The target is a VRR-NUC domain-containing protein from Rogunavirinae.

Target sequence: MVKVFHDKTSTDKAKEVVHQINSIAWVRHNHPEIFAFHVKNEGLKSIGTAMKDKQEGVIKGVSDILLIGPNGFAAIELKRAIKSDSKVSKEQKEFLEKVSETGGYAAICYGFEMFKLAIADYLSNSTNC

Starting minibinder sequence: MSEDMRRLEELVRGAERGDSAAWNQTPYLFIAIIYTYPAFAEAGRVLEAASRRLFRVERRRAQ

Here is the predicted structure of the unmutated complex.
């Protein structure tokens, strides 16, 4: 359902933002056919008309990296490479589960190297229609 | 639900015409639909179809 990519041998101490910058740059360079999108809170508020029944609701836990590509919509929760250096919140897990329930690809990636593996996995799931 | 699907179709058509504003708004509408209708199989099928059309647009723009 929600996939997890983690290298338990990693010693990479980079902060989450470094992994995010590297992941966005890498996917845009190596897979220009994929729309890689960094979600901003300001943009989430601007969809208010589409979220009329959720206006009181805070859109919590939305993953920072979203993709639209050959195998549909994907959400990637990107964390630091060393699993103990960060936590996936309840809200982040719930969003990823919602993505999976709608047929999208959902993954947690501990670090930039794991993000690259997740992209390869996402691309390997071609739809035969 | 049909209002959100109609708005999605409008954004996808705009993106197909090269409307950058429509293209940039599409992921946020995907989020809204996922958040509002996660258990509805029809919503999933509509989002999948829209994703294929948008992938075609992005493929043409990526050079």
């Amino acid at each position: 359902m929600v996939k997890v990519f983690h290298d338990k041998t990693s010693t990479d101490k980079a902060k989450e933002v470094v992994h995010q910058i590297n992941s966005i740059a890498w996917v845009r360079h190596n897979h220009p056919e994929i729309f890689a999108f960094h979600v901003k809170n300001e943009g989430l508020k601007s969809i208010g008309t589409a979220m009329k029944d959720k206006q009181e609701g805070v859109i919590k836990g939305v993953s920072d990296i979203l993709l639209i590509g050959p195998n549909g919509f994907a959400a990637i929760e990107l964390k630091r490479a060393i699993k103990s250096d960060s936590k996936v919140s309840k809200e982040q897990k719930e969003f990823l589960e919602k993505v999976s329930e709608t047929g999208g690809y959902a993954a947690i990636c501990y670090g930039f190297e794991m993000f690259k593996l997740a992209i390869a996995d996402y691309l390997s799931n071609s739809t035969n229609c | 639900m049909s209002e959100d699907m109609r708005r999605l179709e409008e954004l996808v058509r705009g993106a197909e015409r090269g409307d950058s504003a429509a293209w940039n708004q599409t992921p946020y509408l995907f989020i809204a639909i996922i958040y509002t209708y996660p258990a509805f199989a029809e919503a999933g099928r509509v989002l999948e179809a829209a994703s294929r059309r948008l992938f075609r647009v992005e493929r043409r723009r990526a050079q």

All structures here are modelled, and every effect on binding is predicted from those models rather than measured.

The first variant carries p.Leu54Tyr in the binder's third helix, and predicted binding is weaker than for the starting design, which remains the current lead. Leu54 rests against target Ile68, a pairing of aliphatic side chains. With tyrosine the model cannot place the binder reliably, so it is only an inference that the larger, hydroxyl-bearing ring fits poorly.

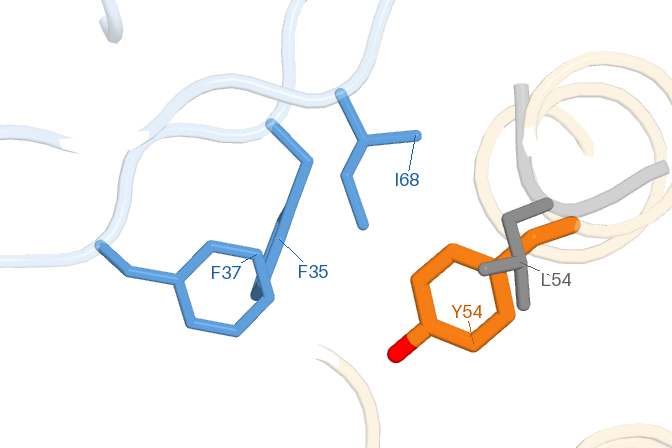
The p.Leu54Tyr change beside target Phe35, Phe37 and Ile68, with the old side chain gray, the new one orange and target residues blue. Throughout, dashed lines are the polar contacts of just the one model drawn; only those that persist from model to model count as bonds in the text.

Combining p.Tyr28Leu and p.Tyr35Leu in the second helix leaves predicted affinity about the same, and neither change is kept. Leu28 retains target Ile47 and trades Gly43 for Phe37. Leu35 still meets target Ile59 and Phe95, but gives up Lys98 and the tyrosine's hydrogen bond to the Lys60 backbone. New contacts may compensate: binder Arg7 bonds to the backbone of target Ala50, and binder Ile31 reaches target Ile47.

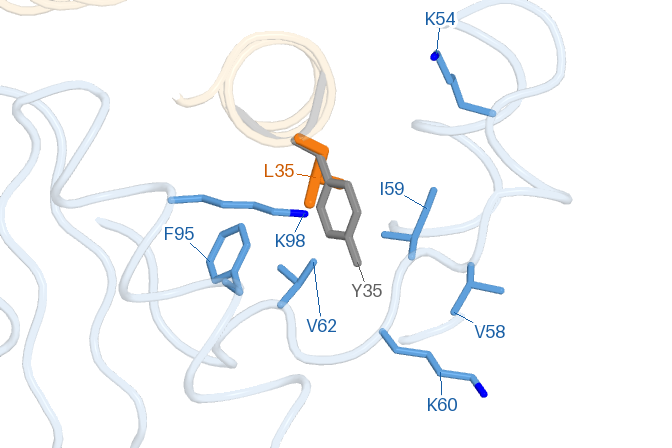
The p.Tyr35Leu change with target Lys54, Val58, Ile59, Lys60, Val62, Phe95 and Lys98.

A variant with p.Phe30Ser in the second helix and p.Arg59Lys in the third is disfavored by the calculation. In the current lead, Phe30 lies against target Phe73, whereas Arg59 only grazes target Glu33. The variant yields no dependable structure. Losing an aromatic contact seems a likelier cause than exchanging two positive side chains, although the pair does not separate them.

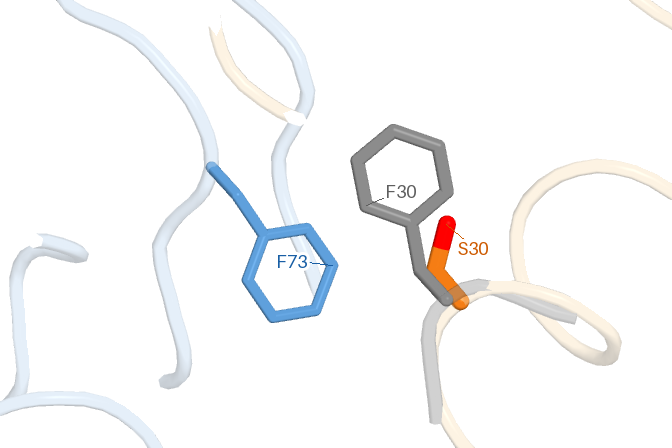
The p.Phe30Ser change next to target Phe73.

With p.Ser51Phe in the third helix, predicted affinity falls. Ser51 sits against target Gly72, where the absence of a side chain lets the helix approach the target's backbone closely. The variant's binding geometry is uncertain, but a phenyl ring plausibly needs more room than this spot offers.

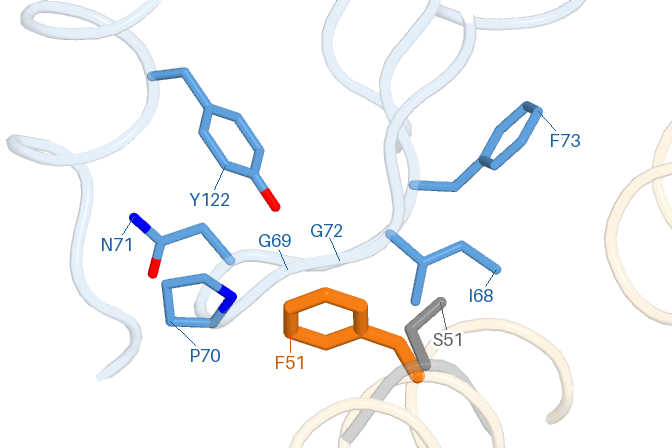
The p.Ser51Phe variant laid onto the earlier design's pose, with target Ile68, Gly69, Pro70, Asn71, Gly72, Phe73 and Tyr122.

The changes p.Arg7Glu and p.Phe30Val together make the design less likely to bind, by the model, and the starting design stays the current lead. Arg7, in the first helix, has no consistent partner on the target, and the variant cannot be positioned with confidence. Valine is hydrophobic but may be too short to replace the ring of Phe30 against target Phe73. That reading also fits the serine variant, though an effect of the charge reversal cannot be excluded.

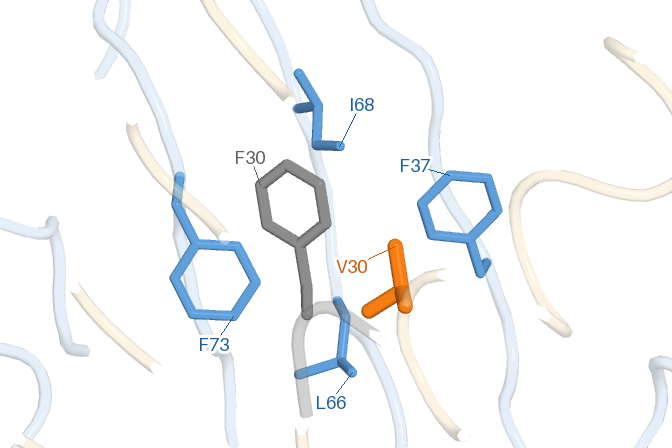
The p.Phe30Val change with target Phe37, Leu66, Ile68 and Phe73.

Introducing p.Ile31Arg into the second helix weakens predicted binding. Ile31 nestles among target Val39, Leu44, Val62 and Leu66, an entirely aliphatic patch. No trustworthy arrangement emerges for the arginine variant. The probable difficulty is that a charged group must shed water to enter such a site and gains little in return.

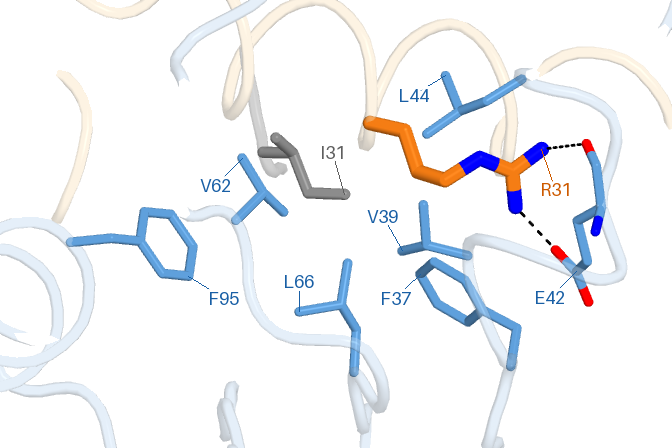
The p.Ile31Arg change among target Phe37, Val39, Glu42, Leu44, Val62, Leu66 and Phe95.

The next variant pairs p.Phe55Gln with p.Glu58Ser in the third helix; predicted affinity rises, and it becomes the current lead. Gln55 keeps the phenylalanine's contacts with target Gly69 and Pro70 but leaves Glu33. Glu58 lies against target Glu33 and Phe35, whereas Ser58 only brushes Pro32, Ile34 and Phe35. Added packing therefore does not explain the gain. Removing a negative charge from beside target Glu33 may relieve repulsion, but neither change can be credited alone.

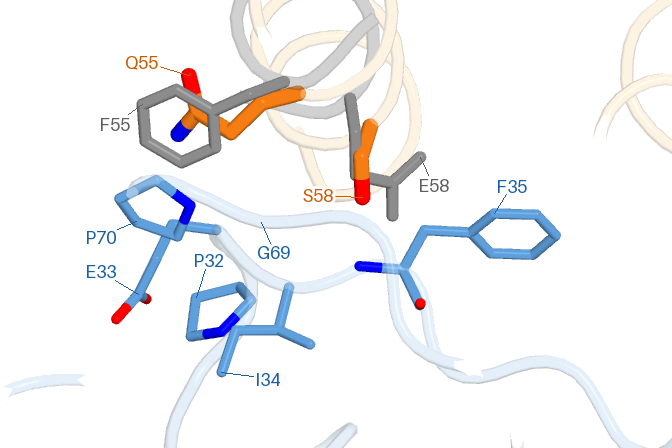
The p.Phe55Gln and p.Glu58Ser changes with target Pro32, Glu33, Ile34, Phe35, Gly69 and Pro70.

Adding p.Trp23Tyr in the second helix and p.Glu48Arg in the third is favored by the calculation, and both are carried forward. Tyr23 meets target Phe35 as the tryptophan does, so a smaller aromatic ring appears sufficient. Glu48 has no lasting contact, while Arg48 forms a hydrogen bond to the backbone of target Asn71. Arginine can donate to a backbone carbonyl, which a carboxylate cannot. Binder Pro27 also gains target Ile68, and the benefit may come from either change or both.

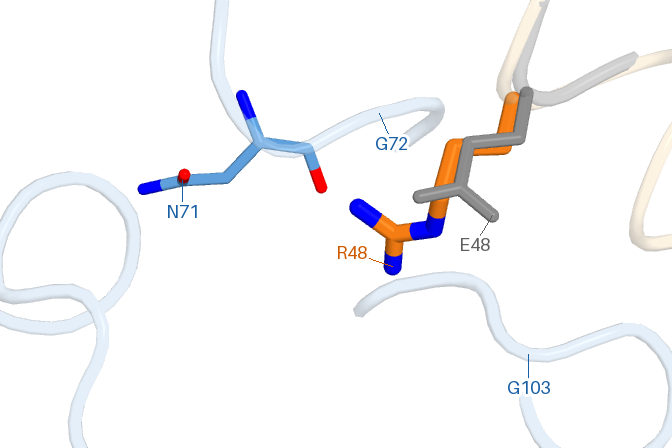
The p.Glu48Arg change with target Asn71, Gly72 and Gly103.

When p.Tyr37Phe and p.Ala62Glu are made together, predicted affinity falls sharply, and the pair is dropped. Tyr37, in the loop after the second helix, skims target Thr102, while Phe37 finds no regular partner. At the end of the third helix, alanine and glutamate both touch target Pro32. The clearer losses lie elsewhere: binder Pro27 and Pro38 part from target Ile68 and Lys98, respectively, and binder Ser58 loses a hydrogen bond that it makes to the target's Pro32 backbone in the current lead. A new negative charge near target Glu33 could unsettle the fit, as could the altered loop.

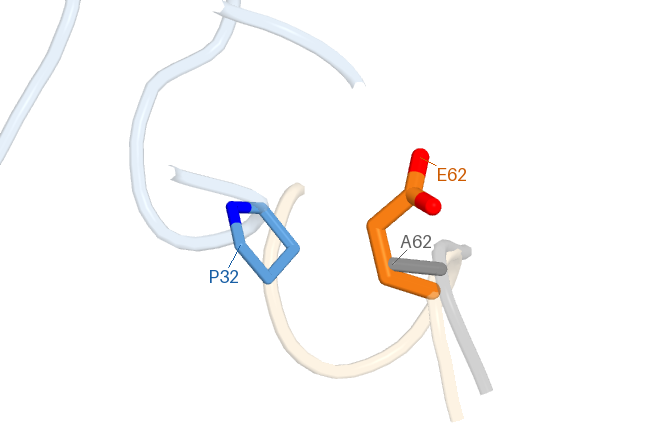
The p.Ala62Glu change beside target Pro32.

The second-helix changes p.Asn24Leu and p.Ala32Ile make no appreciable difference to predicted binding and are not retained. Residue 24 stays at the fringe of target Phe35 and Phe37. Ile32 contacts target Met51 just as alanine does, and binder Tyr35 now reaches that methionine too. Extra hydrophobic bulk seems tolerated at these positions without being rewarded.

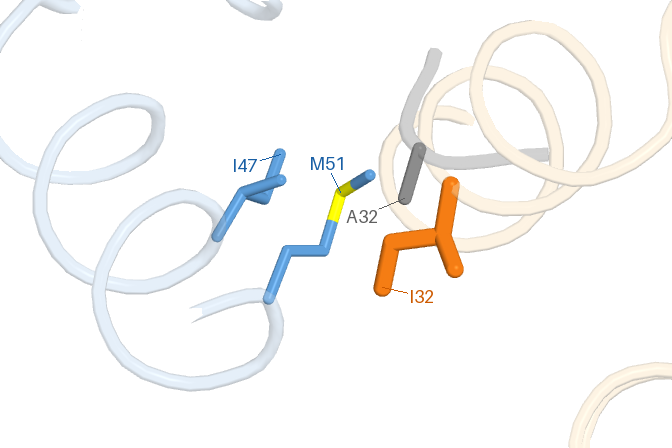
The p.Ala32Ile change with target Ile47 and Met51.

With the single change p.Gln55Ser, predicted binding is much stronger, and this variant takes over as the current lead. Ser55 preserves the contacts with target Gly69 and Pro70 and adds a hydrogen bond to the backbone of Glu33. Its neighbors a helical turn away on either side also engage: binder Ser51 bonds to the backbone of target Gly69 and Gly72, and the main chain of binder Arg59 bonds to that of target Pro32. The short side chain probably lets the third helix settle closer to these target loops. Hydrogen bonds depend strongly on distance and angle, so a small adjustment can bring a whole row into register.

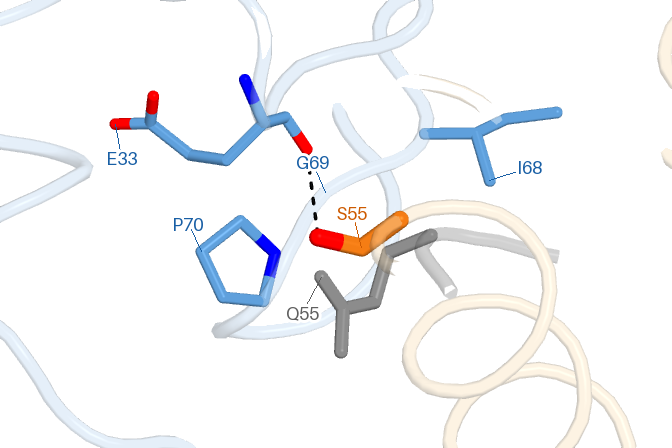
The p.Gln55Ser change with target Glu33, Ile68, Gly69 and Pro70.

Predicted affinity holds roughly steady with p.Arg59Leu, so arginine stays. Leu59 keeps both the contact with target Glu33 and the main-chain hydrogen bond to Pro32, and adds packing against that proline. A bond between backbones needs no particular side chain, which may explain why the positive charge is dispensable here.

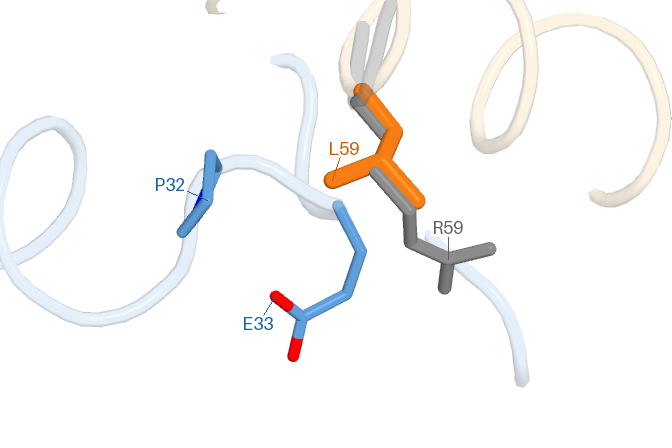
The p.Arg59Leu change beside target Pro32 and Glu33.

A variant joining p.Tyr35Leu to the loop change p.Phe40Asn is more likely to bind, by the model, and becomes the current lead. Tyr35 contacts target Ile59, Val62, Phe95 and Lys98 and bonds to the Lys60 backbone, while Leu35 keeps only Phe95. Phe40 has no stable contact, and Asn40 lightly touches target Thr102. A backbone hydrogen bond from the binder to Thr102 shifts from Pro38 to Ala39, and binder Arg48 comes to rest on target Phe73. The reduced contact at position 35 does not account for the gain. A resettled loop might, but p.Tyr35Leu appears only in pairs, here and in the earlier neutral variant, so its share is unknown.

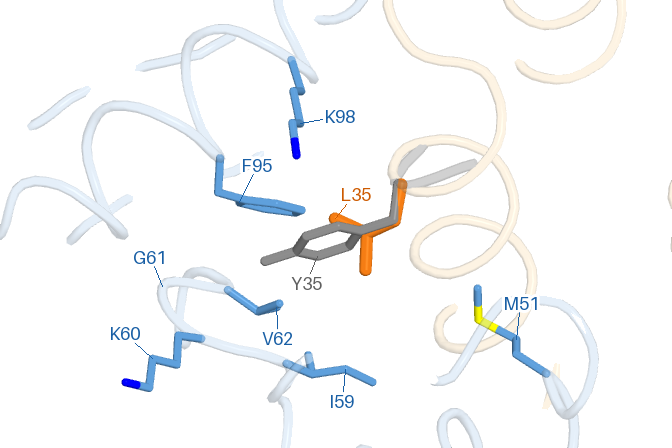
The p.Tyr35Leu change with target Met51, Ile59, Lys60, Gly61, Val62, Phe95 and Lys98.

The third-helix change p.Arg52Lys is neither favored nor disfavored by the calculation, and the current lead stands. Both side chains make only glancing contact with target Gly69 and Pro70. Exchanging one long, positive residue for another at the edge of the interface apparently disturbs little.

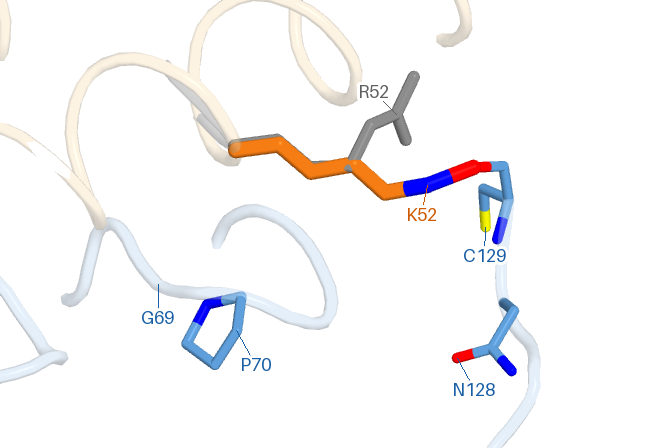
The p.Arg52Lys change with target Gly69, Pro70, Asn128 and Cys129.

For p.Tyr28Asp with p.Arg52Phe, predicted binding is weaker, and neither is adopted. In the current lead, Tyr28 lies across target Phe37, Gly43 and Ile47 and bonds to the Lys40 backbone; Asp28 meets only Ser46. Phe52 settles on target Pro70. Binder Arg48 regains its bond to the backbone of target Asn71, but it and binder Leu47 lose target Phe73, and binder Ile31 loses target Val39. A short, charged residue probably suits the largely nonpolar surface at position 28 poorly, which agrees with leucine being tolerated there earlier, although Phe52 may contribute.

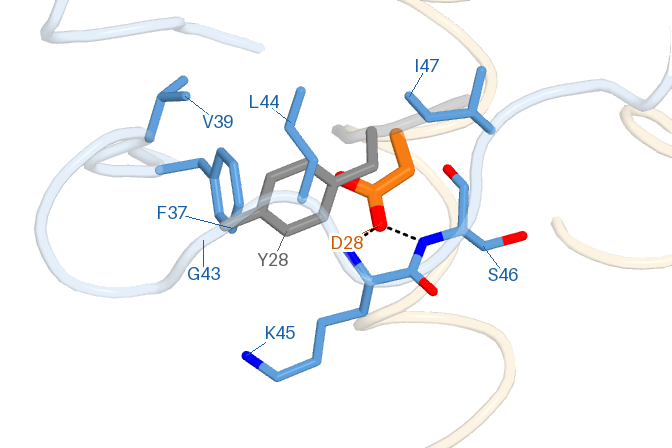
The p.Tyr28Asp change with target Phe37, Val39, Gly43, Leu44, Lys45, Ser46 and Ile47.

Applied to the current lead, p.Ser51Phe makes predicted binding far weaker. The serine's hydrogen bonds to the backbone of target Gly69 and Gly72 disappear, and the ring lies against Phe73 instead. Contacts shift across the interface. Binder Ile31 gains target Phe95, Leu47 gains target Thr102, and Ser55 bonds to the target's Gly69 backbone. Meanwhile binder Pro27 loses target Phe35, Phe30 loses target Ile68, and Tyr28 loses its bond to target Lys40. Both variants with this change are consistent with a site too tight for a ring, and here the bulk seems to displace the binder.

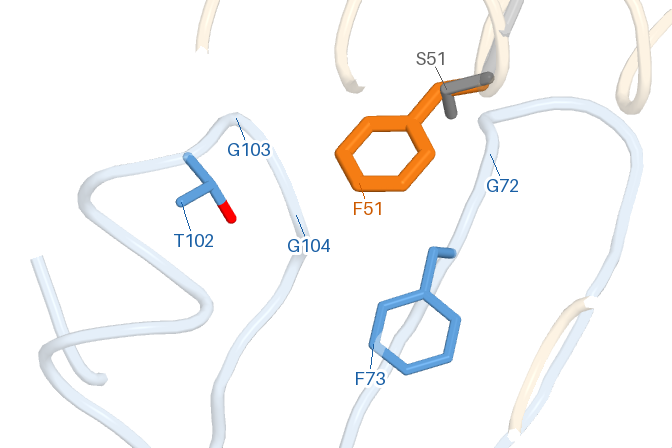
The p.Ser51Phe change, with the old binder laid onto the new pose, beside target Gly72, Phe73, Thr102, Gly103 and Gly104.

The best design overall is the variant formed by adding p.Tyr35Leu and p.Phe40Asn, and its predicted binding is far stronger than that of the start, with a confidently modelled interface. Relative to the starting sequence it carries p.Trp23Tyr, p.Tyr35Leu, p.Phe40Asn, p.Glu48Arg, p.Phe55Ser and p.Glu58Ser.

Final sequence: MSEDMRRLEELVRGAERGDSAAYNQTPYLFIAIILTYPANAEAGRVLRAASRRLSRVSRRRAQ

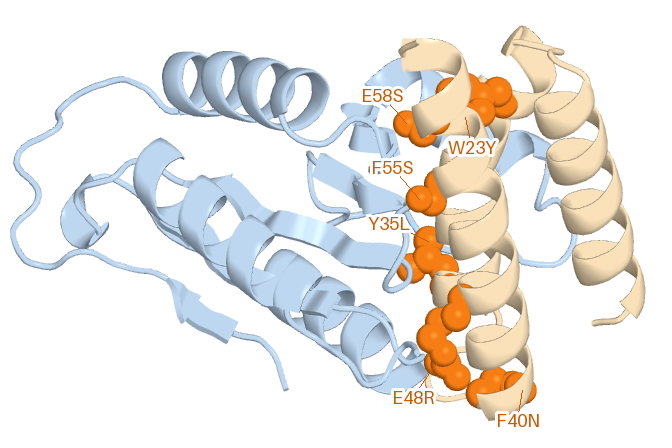
The whole final complex, with the target pale blue, the binder pale orange and the side chains that differ from the start as orange spheres.

Against this target, the predictions favor a binder whose second helix presents a hydrophobic face. Binder Phe30 covers target Ile68 and Phe73, Ile31 occupies the aliphatic patch around target Val39, Val62 and Leu66, and Tyr28 spans target Phe37 and Ile47. Binder Tyr23, Pro27 and Ile34 extend this face, though the latter two are never varied, and leucine suffices at position 35. Variants that shrink residue 30 or put a charge at 28 or 31 are disfavored, while extra bulk at 24 and 32 brings no predicted benefit.

Along the third helix, the predictions favor small polar side chains that can bond to the backbone of the target's loops at Pro32 to Ile34 and Gly69 to Gly72. Serines at binder positions 51, 55 and 58 fill that role, with the clearest evidence for 51 and 55, while Leu54 rests on target Ile68. Binder Arg48 and the loop residue Asn40 each belong to a favored pair, and positions 52 and 59 allow some latitude. The features to avoid are aromatic rings at binder positions 51 and 54 and, more tentatively, acidic residues at 58 and 62, near target Glu33.